Side-chain changes in a minibinder against a Streptomyces amidohydrolase family protein

The binder covers an exposed strand and neighbouring helices on its target, a Streptomyces protein of the nicotinamide-nucleotide amidohydrolase family. This surface has a hydrophobic centre and a charged rim.

Target sequence: MTEAARVLALLAERGQTLAVAESLTGGLVAAELTGVPGASASFRGSVTAYATALKHELLGVDEALLAERGAVDPEVASQMAAGVRARLGADWGIATTGVAGPDPQDGQPVGTVYVAVAGPAGTVAGSAGEASPTGSPAGSRAGSPTGKVVPLRLNGDRGEIRRESVRIVLALLHGELSGNARAQDTEQNGGN

Starting binder, 64 residues: GKHTEEEMRDLELELGIEFEDPEEYYEDPIEILERMVEIEKERGDEENYEKYKRLLELYKKAAQ

Co-folded model of the target and the binder:
């Protein structure tokens, strides 16, 4: 069973949905998910915001941030995940942005990658509070209660960097879904 | 420790993945590495499976 299949199974068990924002991966995350039979039960859709301006136009990433730091930035990744989650009306959003090469971009060397996840308020591991299960994130930042960003340096050629970004963003989401599911199971499994 | 950090960096270089600024977000690398161990096990890549297992062990130790 692939990582995409495991993620989709967990989402289906929870009755939850997923939206995807992609830059460097160019649609490969969505392709991996839609390759799983029955993906439409949980996968709502994706946005390939490849040009920098489209990150604002389609996903609502802050224009001043993009102008100041470019597209390859942890806060941009965070806002992409939150933005696609909100715009496509999903419970979860994930995002990839970075430099696949062969040339550097936005002042960042080849292999600089940020992967991000945004979930319902109070569901991302490391959050302290009990938040409403239906709450929307008020904003996204690295380490915020509603989302996480993982900064990476990946090696290899353009294809390897793109494929590894797919694996890692799905692994990040899987970890969030598994942590949340275990907490819920503990509360419910008291009576056999 | 210093030896643990050196080994972590060596393994990251060999695997072609480096977690930037891990001191702030140790739990995130641990979550990802747990999945990477299982992914490599399922692929039958014994060498990378053992490297990810060791790297995961070191990250868990660093998070203590």
């Amino acid at each position: 069973m692939t990582e995409a299949a495991r993620v989709l199974a967990l989402l289906a068990e929870r009755g939850q949905t997923l939206a995807v924002a992609e830059s460097l991966t160019g649609g490969l995350v969505a392709a991996e998910l839609t390759g799983v039979p029955g993906a439409s039960a949980s996968f709502r859709g994706s946005v390939t915001a490849y040009a920098t301006a489209l990150k604002h136009e389609l996903l609502g990433v802050d224009e001043a941030l993009l102008a100041e730091r470019g597209a390859v930035d942890p806060e941009v990744a965070s806002q992409m995940a939150a933005g696609v989650r909100a715009r496509l009306g999903a419970d979860w959003g994930i995002a990839t942005t970075g430099v696949a090469g062969p040339d550097p971009q936005d002042g960042q060397p080849v292999g600089t990658v940020y992967v991000a996840v945004a979930g319902p308020a109070g569901t991302v591991a490391g959050s302290a509070g009990e938040a409403s299960p239906t709450g929307s994130p008020a904003g996204s930042r690295a380490g915020s209660p509603t989302g996480k960003v993982v900064p990476l340096r990946l090696n290899g050629d353009r294809g390897e960097i793109r494929r590894e970004s797919v694996r890692i963003v799905l692994a990040l989401l899987h970890g969030e879904l598994s942590g949340n599911a275990r907490a819920q199971d503990t509360e419910q499994n008291g009576g056999n | 420790g210093k030896h643990t950090e050196e080994e972590m960096r060596d393994l990251e270089l060999e695997l072609g993945i480096e977690f930037e600024d891990p001191e702030e977000y140790y739990e995130d690398p641990i979550e990802i590495l747990e999945r990477m161990v299982e992914i490599e096990k399922e692929r039958g890549d014994e060498e990378n499976y053992e490297k990810y297992k060791r790297l995961l062990e070191l990250y868990k130790k660093a998070a203590q």

The binder's strand pairs with the target backbone from Pro151 to Asn155, while its second helix lies across target Val150, Ile168 and Leu172 and reaches target Glu3 and Arg6. All structures and binding outcomes here are computed, not measured. Each design is compared with its parent, the best binder so far.

1. Changing glutamate 20 to aspartate and tyrosine 52 to leucine reduces predicted binding. In the parent, Glu20 makes a backbone hydrogen bond with target Pro151 and a salt bridge with target Arg153, while Tyr52 grazes target Glu164. The shorter aspartate may reach the arginine less easily, but the variant cannot be placed reliably.

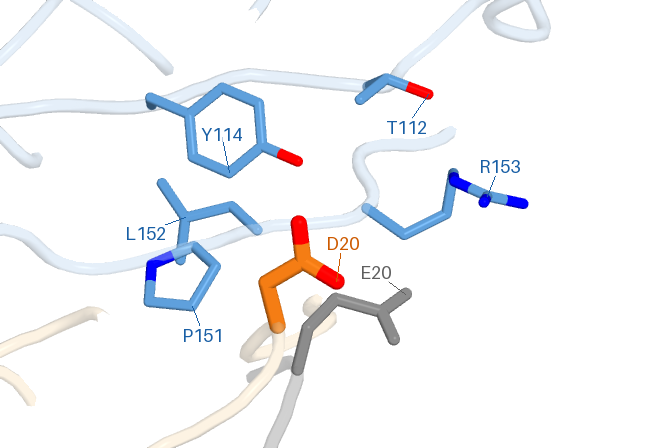
Glutamate 20 to aspartate, overlaid on the parent pose near target Pro151 and Arg153, with the old side chain gray, the new orange and target residues blue. The close-ups each come from a single predicted structure, whose polar contacts are dashed; the discussion ignores those that don't recur across predictions.

2. With glycine 16 to asparagine and isoleucine 32 to phenylalanine, the design is inferior by the score. The parent's Gly16 backbone bonds to target Asn155, and Ile32 rests on target Val150, Ile168 and Leu172. A ring might crowd this patch, or asparagine might strain the binder loop; no dependable pose separates these possibilities.

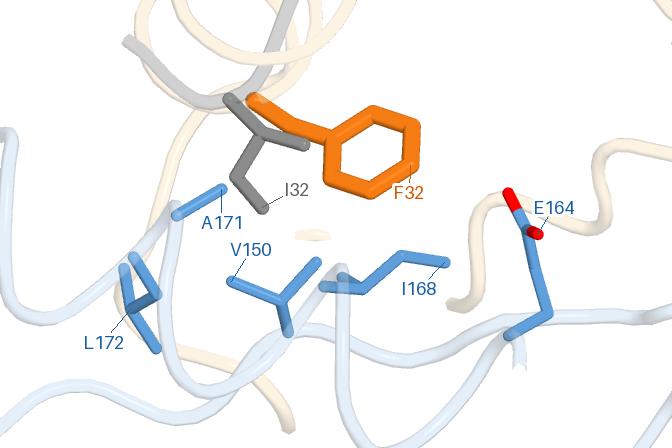
Isoleucine 32 to phenylalanine, overlaid on the parent pose beside target Val150, Ile168 and Leu172.

3. Leucine 13 to methionine and phenylalanine 19 to tyrosine give a poorer predicted binder. Leu13 only brushes target Asn155, whereas Phe19 lies against target Val150 and Leu152. An added hydroxyl could be costly among these nonpolar side chains, though the new contacts are uncertain.

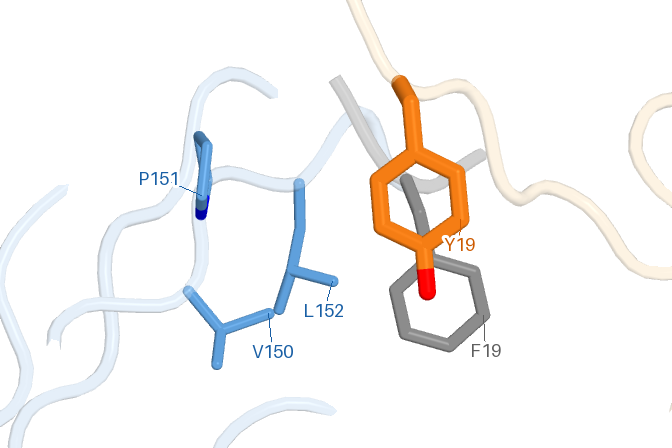
Phenylalanine 19 to tyrosine, overlaid on the parent pose beside target Val150 and Leu152.

4. On changing arginine 35 to glutamine and tyrosine 52 to arginine, predicted affinity falls. Arg35 forms a salt bridge with target Glu3 and a hydrogen bond with target His174, while Tyr52 is peripheral. Glutamine cannot retain the charge pair, a plausible cost, although the model settles on no clear arrangement. The starting binder remains the parent.

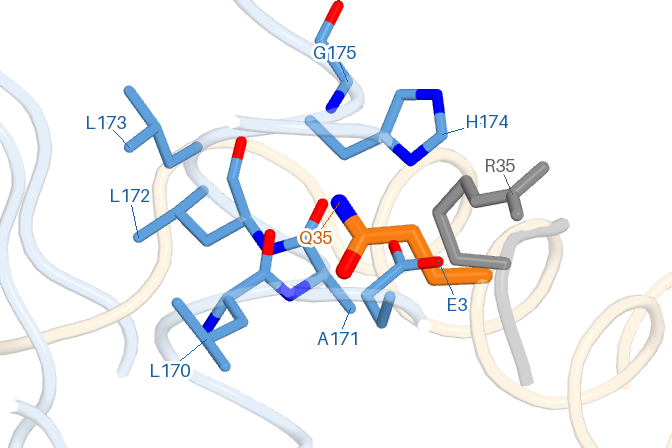
Arginine 35 to glutamine, overlaid on the parent pose near target Glu3 and His174.

5. Aspartate 28 to threonine and glutamate 31 to threonine greatly improve predicted binding. Both acids sit near target Glu176 in the parent, so relief of repulsion may outweigh losing Asp28's salt bridge with target Lys148. Thr28 makes only glancing contacts, and Thr31 stays against target Gly175. The binder shifts, and its Glu40 gains a salt bridge with target Arg167. This design becomes the parent.

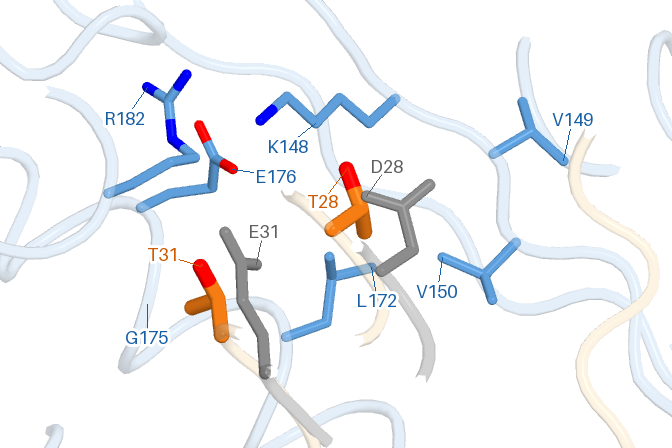
Aspartate 28 and glutamate 31 to threonine, near target Lys148, Gly175 and Glu176.

6. With glutamate 20 to valine and threonine 31 to lysine, predicted affinity rises. Glu20 no longer pairs with target Arg153 in this parent; valine keeps the backbone bond to target Pro151 and adds nonpolar contact with target Leu152. Lys31 forms a salt bridge with target Glu176, despite lying near target Lys148. Either change could contribute, and both carry forward.

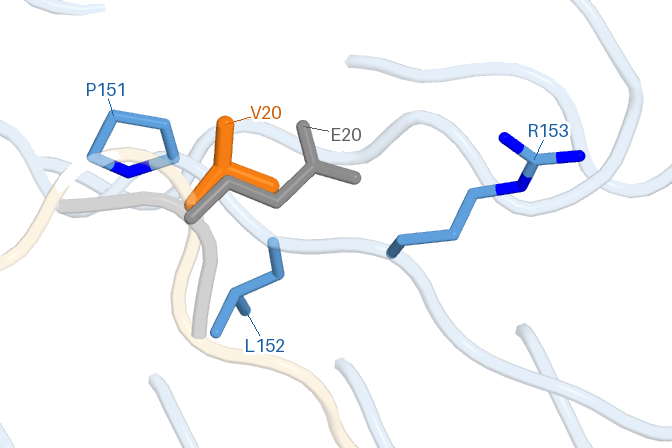
Glutamate 20 to valine, beside target Pro151, Leu152 and Arg153.

7. Isoleucine 39 to methionine with glutamate 42 to aspartate is predicted to be advantageous. The longer, flexible Met39 keeps contact with target Glu3 and reaches target Arg167, which binder Met36 now also touches. Asp42 preserves the salt bridge with target Arg6. The added packing may compensate for Lys31 losing its bridge to target Glu176. Both changes are kept.

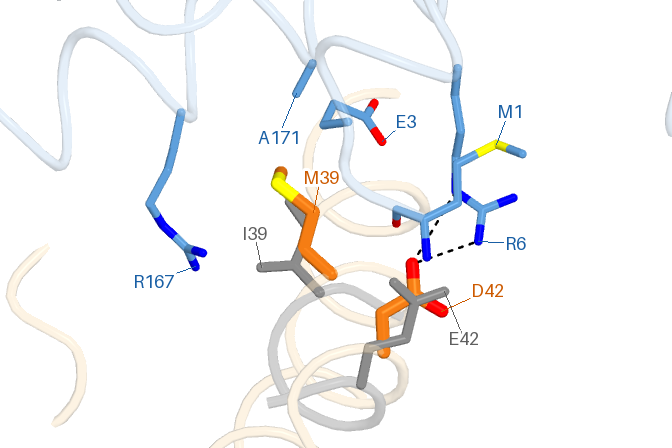
Isoleucine 39 to methionine and glutamate 42 to aspartate, with target Glu3, Arg6 and Arg167.

8. Isoleucine 17 to glutamate and phenylalanine 19 to tyrosine make a far poorer predicted binder. In the parent, these strand residues cover target Val150, Leu152, Leu154 and Ile168. Burying a charge and a hydroxyl there is probably unfavorable, but no trustworthy pose emerges to confirm this.

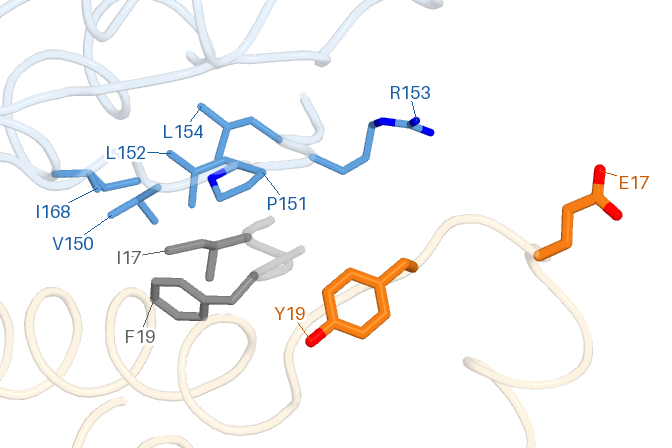
Isoleucine 17 to glutamate and phenylalanine 19 to tyrosine, overlaid on the parent pose near target Val150, Leu152, Leu154 and Ile168.

9. Valine 20 to tryptophan with arginine 35 to leucine is inferior by the score. Trp20 keeps its backbone bond but loses contact with target Leu152. Leu35 still touches target Glu3, Ala171 and His174, without arginine's salt bridge or hydrogen bond. The binder also moves, taking Met39 from target Arg167 toward target Thr2 and Arg6, so several losses may contribute.

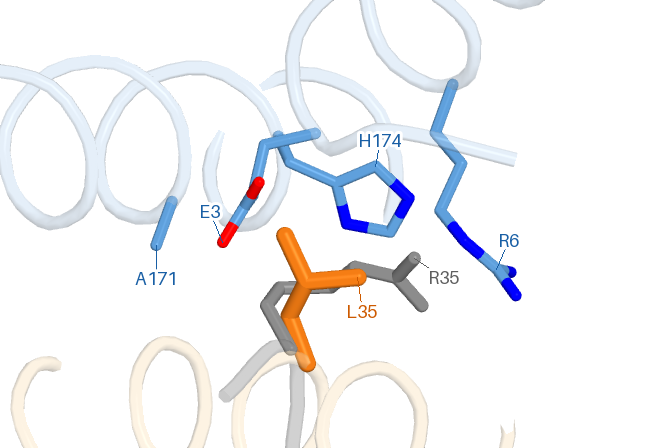
Arginine 35 to leucine, among target Glu3, Arg6, Ala171 and His174.

10. Glutamate 18 to glutamine and aspartate 42 to glutamine leave predicted binding essentially unchanged. Gln18 loses packing against target Arg153 but keeps the backbone bond, which needs no particular charge. Gln42 gives up the salt bridge with target Arg6, and Met36 leaves target Arg167, suggesting that these contacts are dispensable. The parent stays.

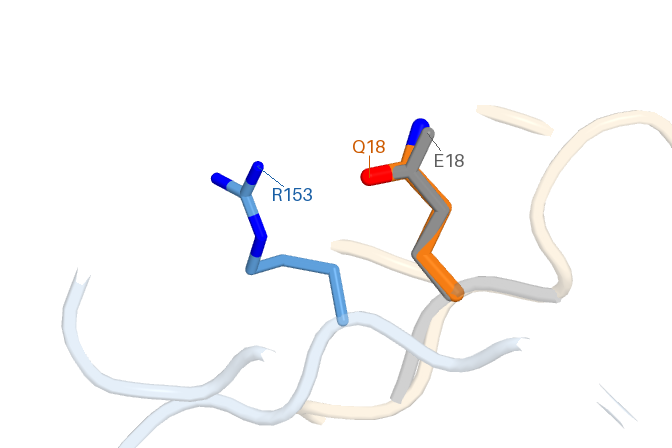
Glutamate 18 to glutamine, beside target Arg153.

11. When glutamate 18 to glutamine accompanies isoleucine 32 to asparagine, predicted affinity falls sharply. Gln18 again holds its backbone bond. The pose shifts, and position 32 trades the hydrophobic centre for faint contacts with target Gln108, Thr112, Tyr114 and Leu152. Since Gln18 is tolerated in design 10, the polar Asn32 is the likelier cause.

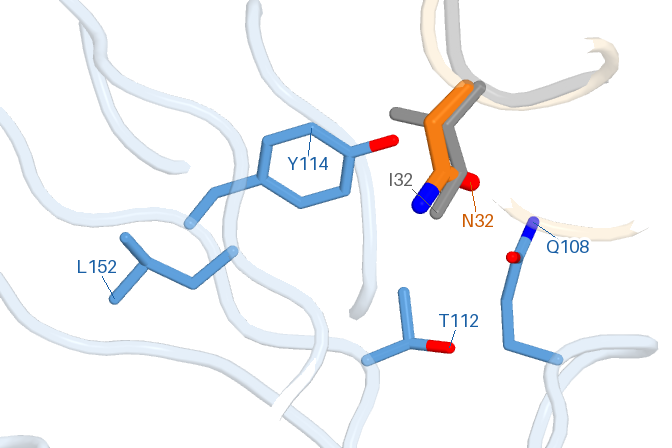
Isoleucine 32 to asparagine, with the parent overlaid on the new pose near target Gln108, Thr112, Tyr114 and Leu152.

12. Aspartate 42 to tyrosine with lysine 60 to asparagine is predicted to be tolerated, with no clear gain. Tyr42 exchanges the bridge to target Arg6 for packing on target Met1 and a hydrogen bond to its backbone, possibly an even trade. Met36 loses target Arg167, and position 60 has no lasting contact either way. Neither change is kept.

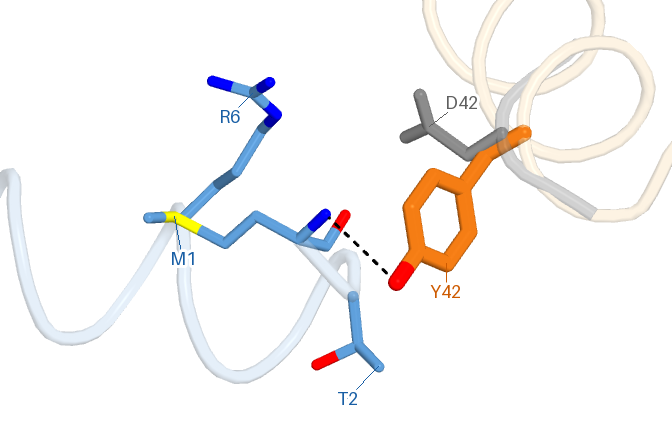
Aspartate 42 to tyrosine, near target Met1, Thr2 and Arg6.

13. Glutamate 27 to proline and lysine 61 to glutamate yield a better predicted binder. Neither position steadily touches the target before or after, but binder Tyr25 gains packing on target Pro151 and a hydrogen bond to its backbone. Proline near the start of the second helix may organize the preceding loop, though the contacts cannot assign credit. This is the new parent.

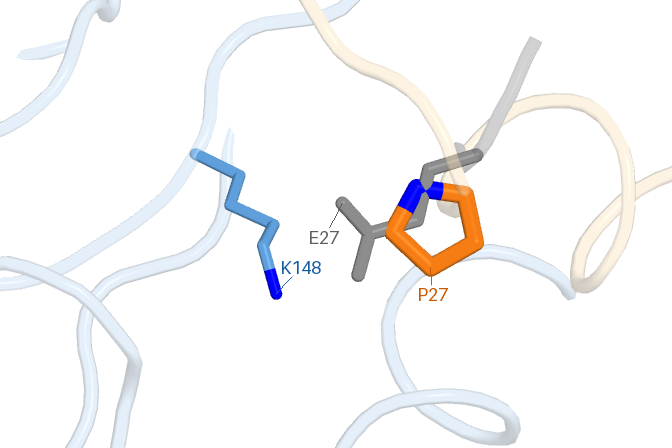
Glutamate 27 to proline, with target Lys148.

14. After aspartate 21 to valine and tyrosine 25 to threonine, predicted binding is about the same. Thr25 loses tyrosine's contacts with target Val150 and Pro151, while Val21, at a previously unengaged position, now meets that proline. One contact may substitute for the other. The parent is retained.

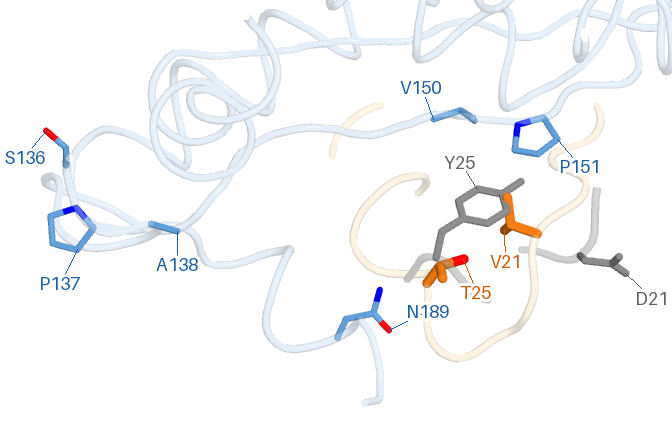
Aspartate 21 to valine and tyrosine 25 to threonine, near target Val150 and Pro151.

15. Lysine 31 to arginine with methionine 39 to arginine is predicted to be damaging. Arg31 gains a salt bridge with target Glu176 but lies near target Lys148 and Arg182. Arg39 brings positive charge beside target Arg167, whose bridge with binder Glu40 disappears. These costs apparently outweigh a new hydrogen bond from Thr28 to target Lys148 and the separation of binder Arg43 from target Arg167.

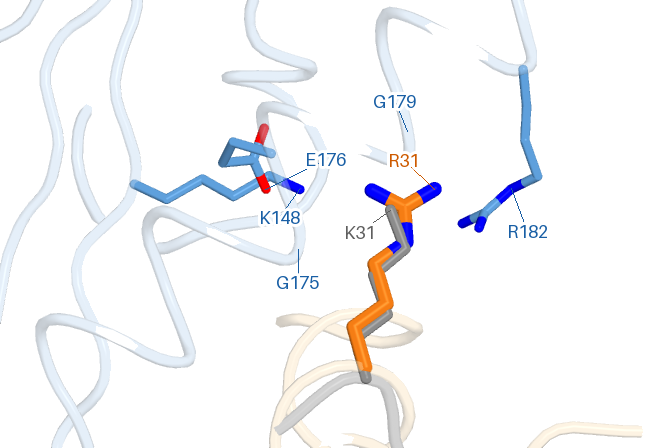
Lysine 31 to arginine, among target Lys148, Glu176 and Arg182.

16. Valine 20 to proline and arginine 35 to glutamine strongly reduce predicted binding. Proline has no amide hydrogen, which probably explains the lost backbone bond with target Pro151; Tyr25 loses its bond to that residue too. Gln35 still bonds to target His174 but no longer engages target Glu3. The two effects cannot be separated.

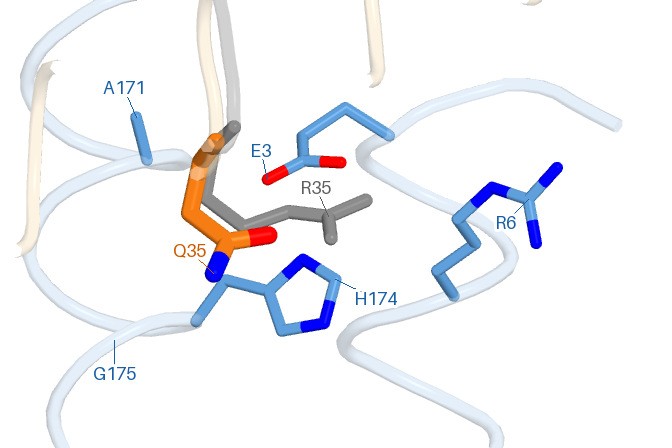
Arginine 35 to glutamine, near target Glu3, Ala171 and His174.

17. With glutamate 24 to threonine and methionine 39 to lysine, the design is far inferior by the score. Position 24 makes no persistent contact in either form. Lys39 loses methionine's contact with target Glu3 and puts like charge beside target Arg167, which again loses binder Glu40. The resemblance to design 15 points toward repulsion.

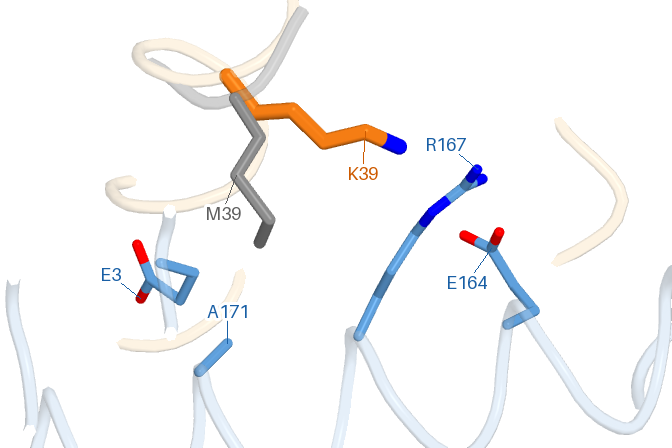
Methionine 39 to lysine, near target Glu3, Glu164 and Arg167.

Design 13 is the best overall, a far better predicted binder than the start, with a confidently modelled interface. It carries Val20, Pro27, Thr28, Lys31, Met39, Asp42 and Glu61.

Final sequence: GKHTEEEMRDLELELGIEFVDPEEYYPTPIKILERMVEMEKDRGDEENYEKYKRLLELYKEAAQ

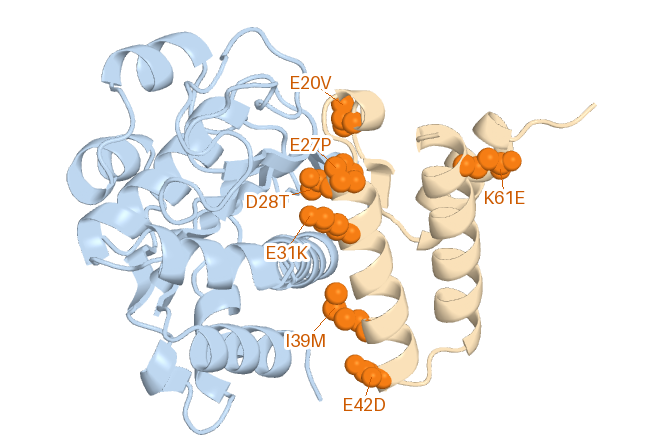
The final complex, with the target pale blue, the binder pale orange and side chains that differ from the start as orange spheres.

The predictions favor a binder that pairs with the target strand through the backbone at positions 16, 18 and 20 and covers the hydrophobic centre with Ile17, Phe19 and Ile32. Nearby, they favor a compact nonpolar Val20 and cover for target Pro151 from Tyr25 or Val21. Along the second helix, the preferred arrangement has Arg35 facing target Glu3, with uncharged Met39 and acidic Glu40 meeting target Arg167. Binder position 42 accepts varied side chains, and position 18 accepts glutamine.

Because the changes come in pairs, these individual preferences are inferences. The predictions disfavor acids at binder positions 28 and 31 near target Glu176, positive charge at 39, loss of arginine at 35, proline at 20, and polar groups over the hydrophobic centre.